The target is a Rieske domain-containing protein from Alphaproteobacteria.

Target sequence: MMRHTVCQVNDVLAGGLLYKTAGRTNIILLRLPSGEIKAIASRCPHHGANLAHGCITGYAAGTGPHDVHLERQGEILRCPWHGFEFDIVTRRAVVESSALSLREFKVVIEGDDVVVEA

Starting nanobody, numbered sequentially along the chain: QVQLVESGGGLVQAGGSLRLSCVVSGSVSNIIEYGWYRQAPGKQRELVAAIMSNGGTEYVDSVKGRFTISKDNAKKTVYLQMNSLKPEDTADYFCNLDYIEGKPKEVWGQGTQVTVSS

The predicted pose of the binder on its target:
């Protein structure tokens, strides 16, 4: 693995997806609700969509057809094409029948720099 | 304004080869990657191969060792060399260009059909 300085800490906005290249790997930087910066591969493991075109959202919940709301806002990454969703805290697919998970890379904060090991 | 035109599809016997071409017309800067994707009848679109602007490549496991993605920057053309074709490779093949213009953007071609007979 090699170390890559990819951006500054303040470039990674809450609720956003920041697309960067770490060497020969395309990555997404994002913030957890805790403020922690996480780096994942931009390639969705479901069918290979680019997650840079996805969004950060919440978990859909409700008690009936007219009571649908979002919980855990900021913790779900939705794939752009098929709406396939991942829990960004656990990295696992939201759909229970799927063993798919997001590929994570180690992030090191050095001063104001975000460094990714890829 | 930016358009992608695929060519090179057709009917081929199992074990045979085809070379797909994708010509980019119009001006685009900040290219991130080119991709070949495929969609068989009744199935979801999936990544086949991607090539980043810096030359890095990704392949879906089912085509590794058989398919090769490449690009010719002077001709603004992306190729997919498909060898040892199998009936399960039968699909519409689509070219995709991923680039940044403020935010990530993508352009798709209209597709070219590949049919592999046994």

All structures and binding effects here are predictions from computer-built interfaces, not measurements.

Step 1 changes the binder's Glu33 to Asp in CDR1 and Glu58 to Asp in CDR2, and the predicted outcome is a loss of binding. In the starting design, both glutamates form salt bridges with the target's Arg43, and Glu33 also hydrogen-bonds to the target's Asn26. The variant has no reliable pose. Aspartate keeps the charge but is one carbon shorter, so reach may be the problem, though this step cannot say at which position. The starting design remains the template, the best design so far and the basis for the next substitution.

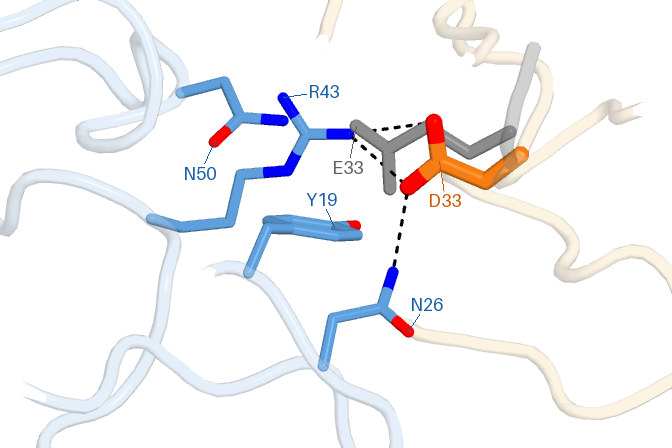
Glu33 to Asp near the target's Tyr19, Asn26, Arg43 and Asn50, with the old side chain gray, the new one orange and target residues blue. These views use one predicted model apiece and draw its polar contacts as dashes; the text follows the consensus of the predictions, so the two can differ.

In step 2, the modeled complex suggests that Glu106 to Ser, in CDR3, loosens binding. Glu106 packs against His53 in a target helix, whereas serine only grazes it. The small side chain probably covers too little of the ring, and the template keeps Glu106.

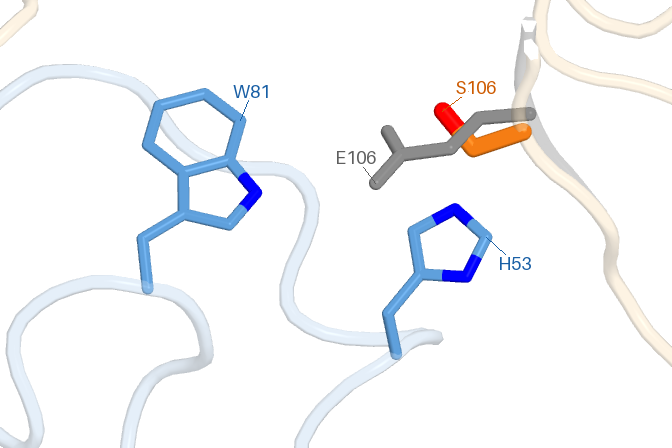
Glu106 to Ser, with the target's His53 and Trp81.

Step 3 tries Asp98 to Glu in CDR3, and the prediction is severely impaired binding. Asp98 hydrogen-bonds to both Asn50 and His53 of the target, but with glutamate the binder cannot be placed with confidence. Hydrogen bonds depend on distance and angle, so an extra carbon may push the carboxylate out of position. Asp98 stays.

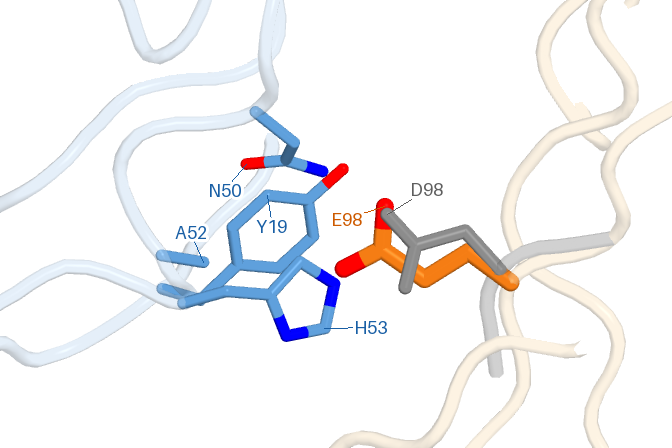
Asp98 to Glu, overlaid on the earlier pose, with the target's Tyr19, Asn50, Ala52 and His53.

For the Glu106 to Thr variant of step 4, predicted affinity stays about level. Like serine, threonine hardly reaches the target's His53, and the binder's Arg45 also loses its packing on the target's Trp81. These contacts do not explain why threonine fares better than serine, but the result suggests that a charge is not essential here. The template is unchanged.

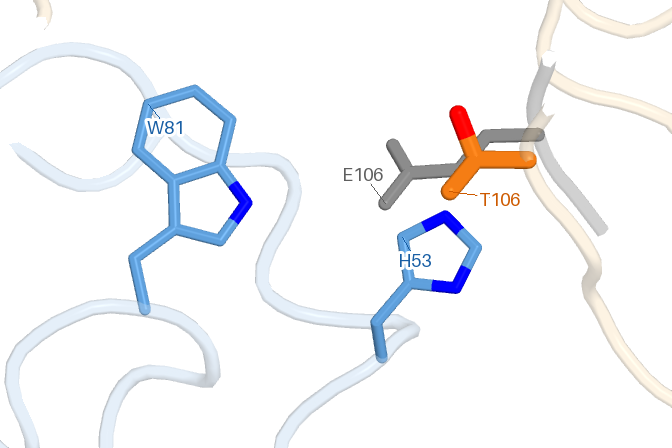
Glu106 to Thr, with the target's His53 and Trp81.

Step 5 changes Glu101 to Asp in CDR3, and the computed outcome is essentially no change. Neither side chain makes a lasting contact with the target, which probably explains why shortening this one matters so little. Glu101 is retained.

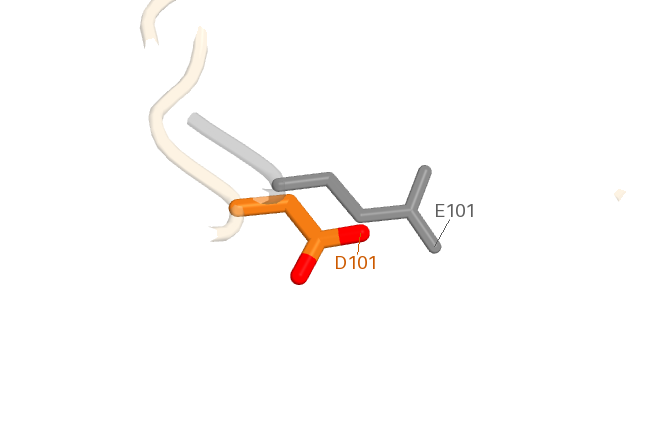
Glu101 to Asp, with no target residue near enough to draw.

Step 6 pairs Gly56 to Ala with Thr57 to Ser in CDR2, and the model suggests tighter binding. Gly56 only brushes Arg24 in a target loop, while alanine packs against it. Position 57 has no steady contact before or after, and the binder's Pro104 gains packing on the target's Tyr19. The added methyl group at 56 is a plausible cause, but the two substitutions are not tested separately. Both enter the template.

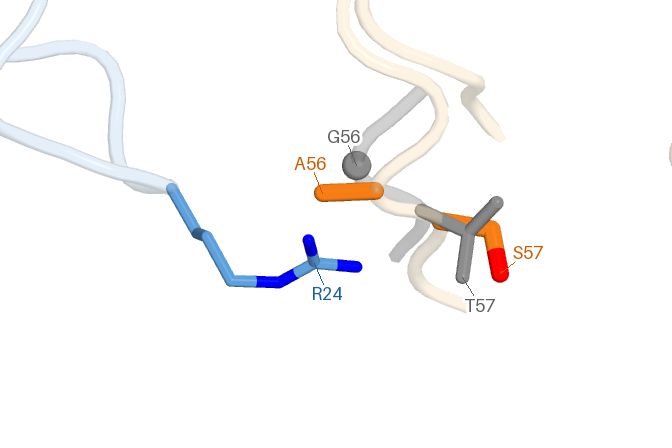
Gly56 to Ala and Thr57 to Ser, with the target's Arg24.

Step 7, Glu33 to Gln, leaves predicted binding about the same. Glutamine keeps the hydrogen bond to the target's Asn26 and replaces the salt bridge to Arg43 with a hydrogen bond. Since the two side chains are similar in length, reach and polarity may count for more here than charge. The template keeps glutamate.

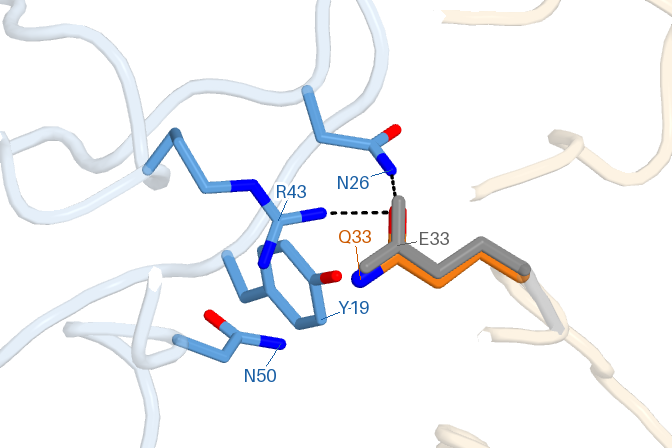
Glu33 to Gln, with the target's Tyr19, Asn26, Arg43 and Asn50.

With Gly55 to Ala in CDR2, step 8, computed affinity holds roughly level. Glycine has only a glancing contact with the target's Arg24, and alanine has no steady contact at all. The methyl group seems to find nothing to pack against, and Gly55 stays.

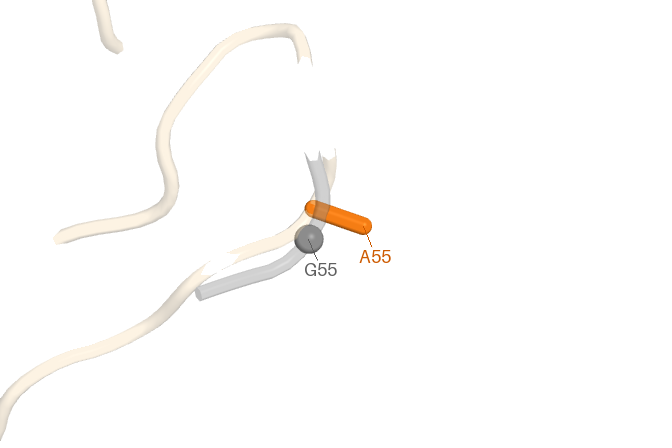
Gly55 to Ala, with no target residue within drawing range.

Step 9 makes Glu33 to Asp on its own, and the predicted outcome is a large loss. Aspartate still hydrogen-bonds to the target's Asn26 and still forms the salt bridge with Arg43, so the contacts alone do not account for it. Perhaps the shorter side chain makes them only with poorer geometry, which would fit the tolerance for glutamine. The substitution is dropped.

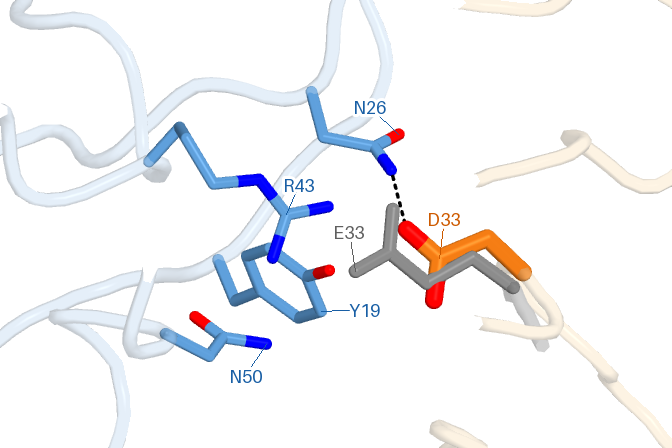
Glu33 to Asp alone, with the target's Tyr19, Asn26, Arg43 and Asn50.

In step 10, the modeled complex indicates that Ala56 to Phe tightens binding. Alanine packs on the target's Arg24 alone, while phenylalanine packs on Gly23 as well. A flat aromatic ring can lie against both the exposed backbone of a glycine and the long side chain of an arginine, so broader coverage of this loop is the likely benefit. Phe56 joins the template.

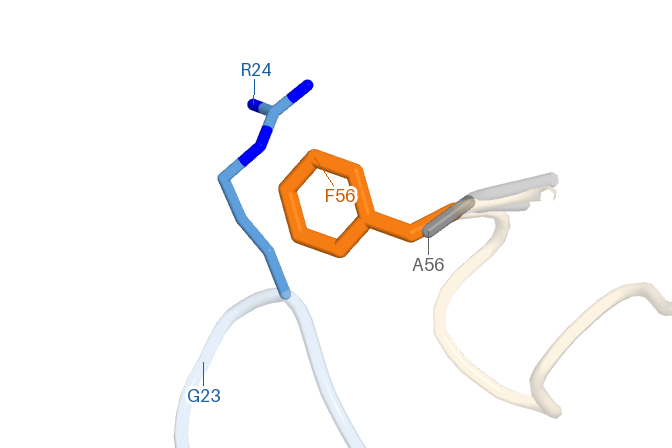
Ala56 to Phe, with the target's Gly23 and Arg24.

Step 11 combines Phe56 to Ala with Asp98 to Glu, and the prediction is greatly impaired binding. The template packs on the target's Gly23 and Arg24 through Phe56 and bonds to Asn50 and His53 through Asp98, but the variant has no trustworthy pose. Both substitutions probably contribute, since alanine trails phenylalanine in step 10 and Glu98 alone is very costly in step 3. Neither is kept.

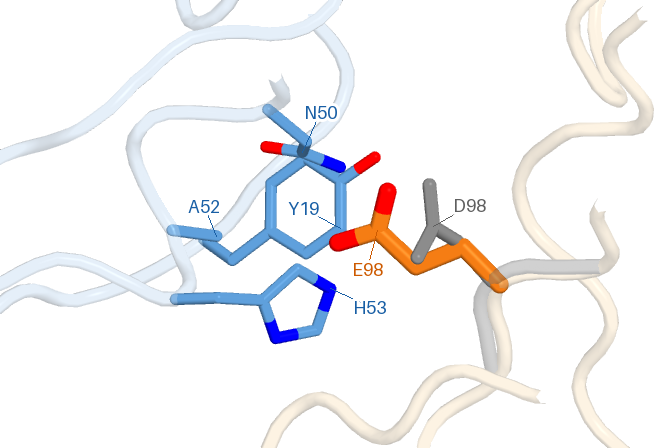
Asp98 to Glu in the double variant, laid onto the earlier pose, with the target's Tyr19, Asn50, Ala52 and His53.

For step 12, Met52 to Tyr in CDR2, predicted affinity falls. Methionine lies along the target's Arg24, Thr25 and Asn26, while tyrosine packs only on Asn26. The binder also loses the contacts of Phe56 with the target's Gly23 and of Pro104 with its Tyr19. A flexible chain seems to follow this surface better than a rigid ring, so Met52 remains.

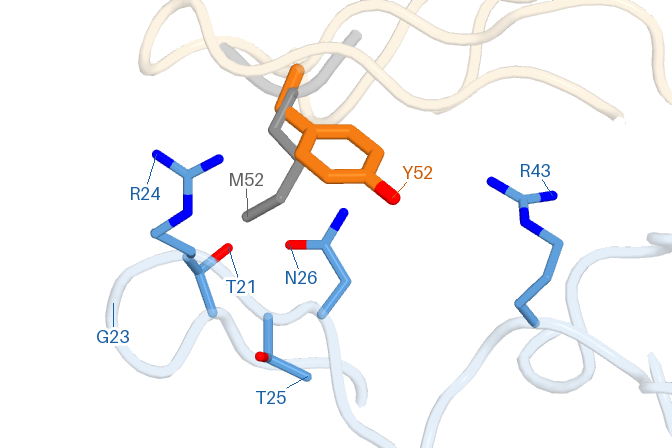
Met52 to Tyr, with the target's Thr21, Gly23, Arg24, Thr25, Asn26 and Arg43.

Step 13 changes Glu58 to Tyr, and the computed outcome is a heavy loss of binding. Glu58 both packs against the target's Arg43 and forms a salt bridge with it. Tyrosine makes no steady contact, and the binder's Ile100 loses its packing on the target's Tyr19. Arg43 appears to need an acidic partner at this position, which the template keeps.

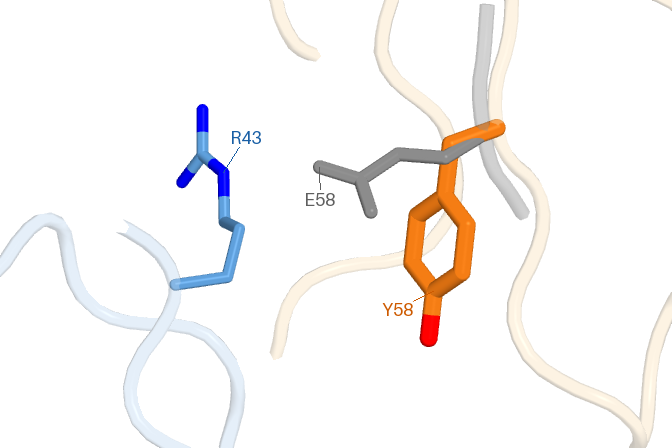
Glu58 to Tyr, with the target's Arg43.

Step 14 pairs Ile32 to Arg in CDR1 with Ile100 to Val in CDR3, and the model suggests much looser binding. Both isoleucines pack on Tyr19 in a target strand. Arginine keeps that contact, but the smaller valine loses it. The cost could come from the lost packing, from a new positive charge near the target's Lys20, or from both. The template retains both isoleucines.

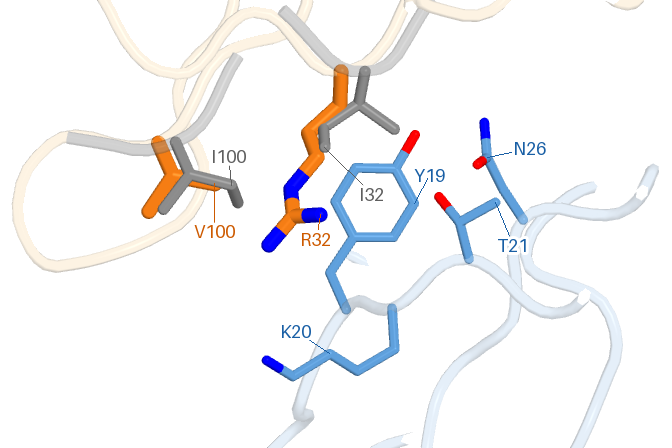
Ile32 to Arg and Ile100 to Val, with the target's Tyr19, Lys20, Thr21 and Asn26.

For Glu33 to Ser, step 15, the prediction is sharply impaired binding. Serine gives up the hydrogen bond to the target's Asn26 and the salt bridge with Arg43, and merely skims Tyr19 and Asn26. A new hydrogen bond from the binder's Tyr37 to the backbone of the target's Gly48 does not compensate. Together with the aspartate and glutamine results, this suggests that position 33 needs length. Glu33 stays.

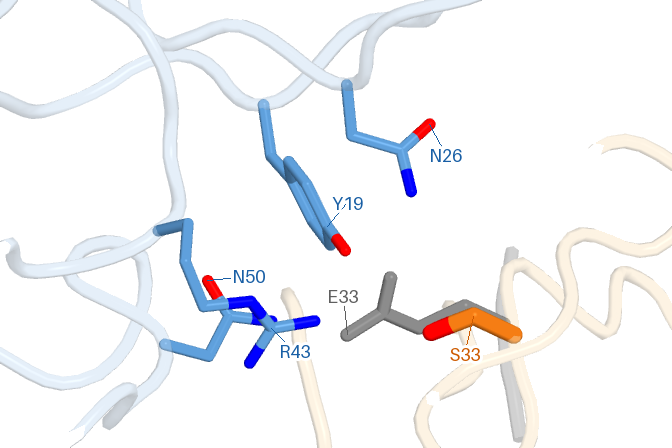
Glu33 to Ser, with the target's Tyr19, Asn26, Arg43 and Asn50.

With Ile32 to Met in step 16, predicted affinity rises. Isoleucine packs only on the target's Tyr19. Methionine adds packing on Lys20, and its backbone hydrogen-bonds to Asn26, while the binder's Glu33 loses its own bond to that residue. The longer, unbranched side chain probably settles further along the target strand without adding charge. Met32 enters the template.

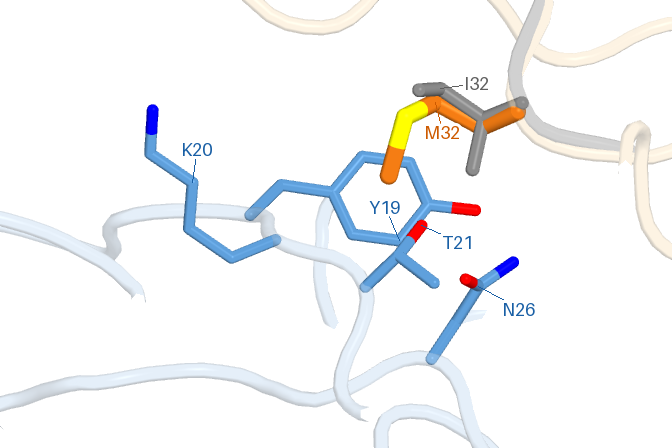
Ile32 to Met, with the target's Tyr19, Lys20, Thr21 and Asn26.

Step 17 changes Asp98 to Arg, and the predicted outcome is a large loss. In place of a complex with hydrogen bonds to the target's Asn50 and His53, there is no dependable pose. Arginine reverses the charge and is much longer. Since glutamate also fares badly, this site seems to need the short reach of aspartate, which is retained.

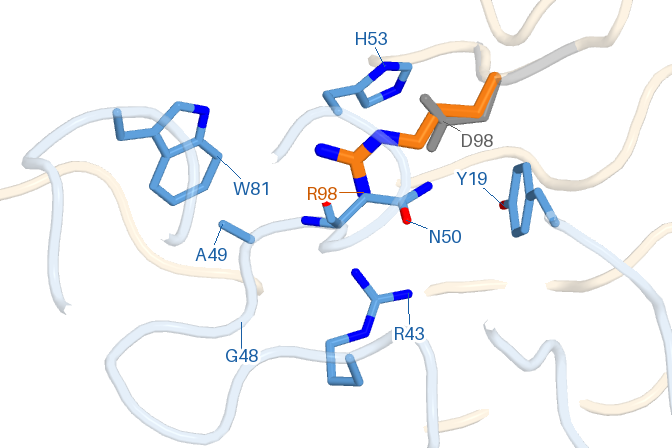
Asp98 to Arg, overlaid on the earlier pose, with the target's Tyr19, Arg43, Gly48, Asn50, His53 and Trp81 among the residues drawn.

The best design overall is the template from step 16, which differs from the start by Ile32 to Met, Gly56 to Phe and Thr57 to Ser. It is predicted to bind far better than the starting nanobody, and its interface is modeled with confidence.

Final sequence: QVQLVESGGGLVQAGGSLRLSCVVSGSVSNIMEYGWYRQAPGKQRELVAAIMSNGFSEYVDSVKGRFTISKDNAKKTVYLQMNSLKPEDTADYFCNLDYIEGKPKEVWGQGTQVTVSS

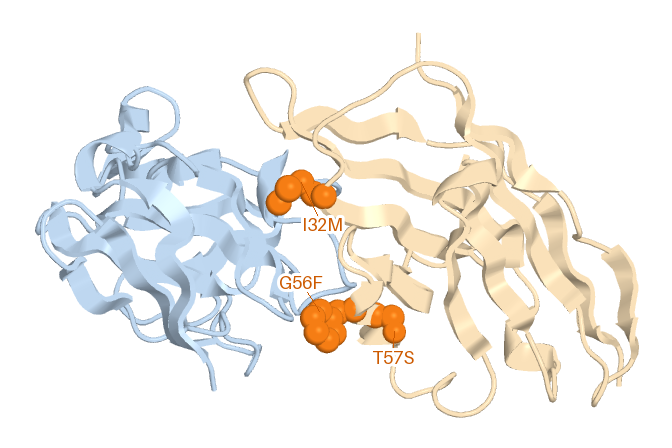
The final complex, with the target pale blue, the binder pale orange and the side chains that differ from the start as orange spheres.

Against this target, the predictions favor polar side chains of the right length: a short aspartate at binder position 98 for the target's Asn50 and His53, and glutamates at 33 and 58 for its Arg43, with glutamine tolerated at 33. They also favor broad nonpolar packing, with Met32 on the target's Tyr19 and Lys20, flexible Met52 along Arg24 to Asn26, and aromatic Phe56 over Gly23 and Arg24. In CDR3, Ile100 and Pro104 add packing on the target's Tyr19, and Glu106 covers its His53. The binder's framework residues Tyr37, Gln44, Arg45, Leu47 and Trp108 together meet the target's Arg43, His47, Gly48, Trp81 and His82, though no step tests them.

The predictions weigh against shortening position 33, lengthening 98, placing tyrosine at 52 or 58, using serine at 106, and combining Arg32 with Val100. Small changes at 55 and 101, which have little or no contact with the target, are expected to make little difference.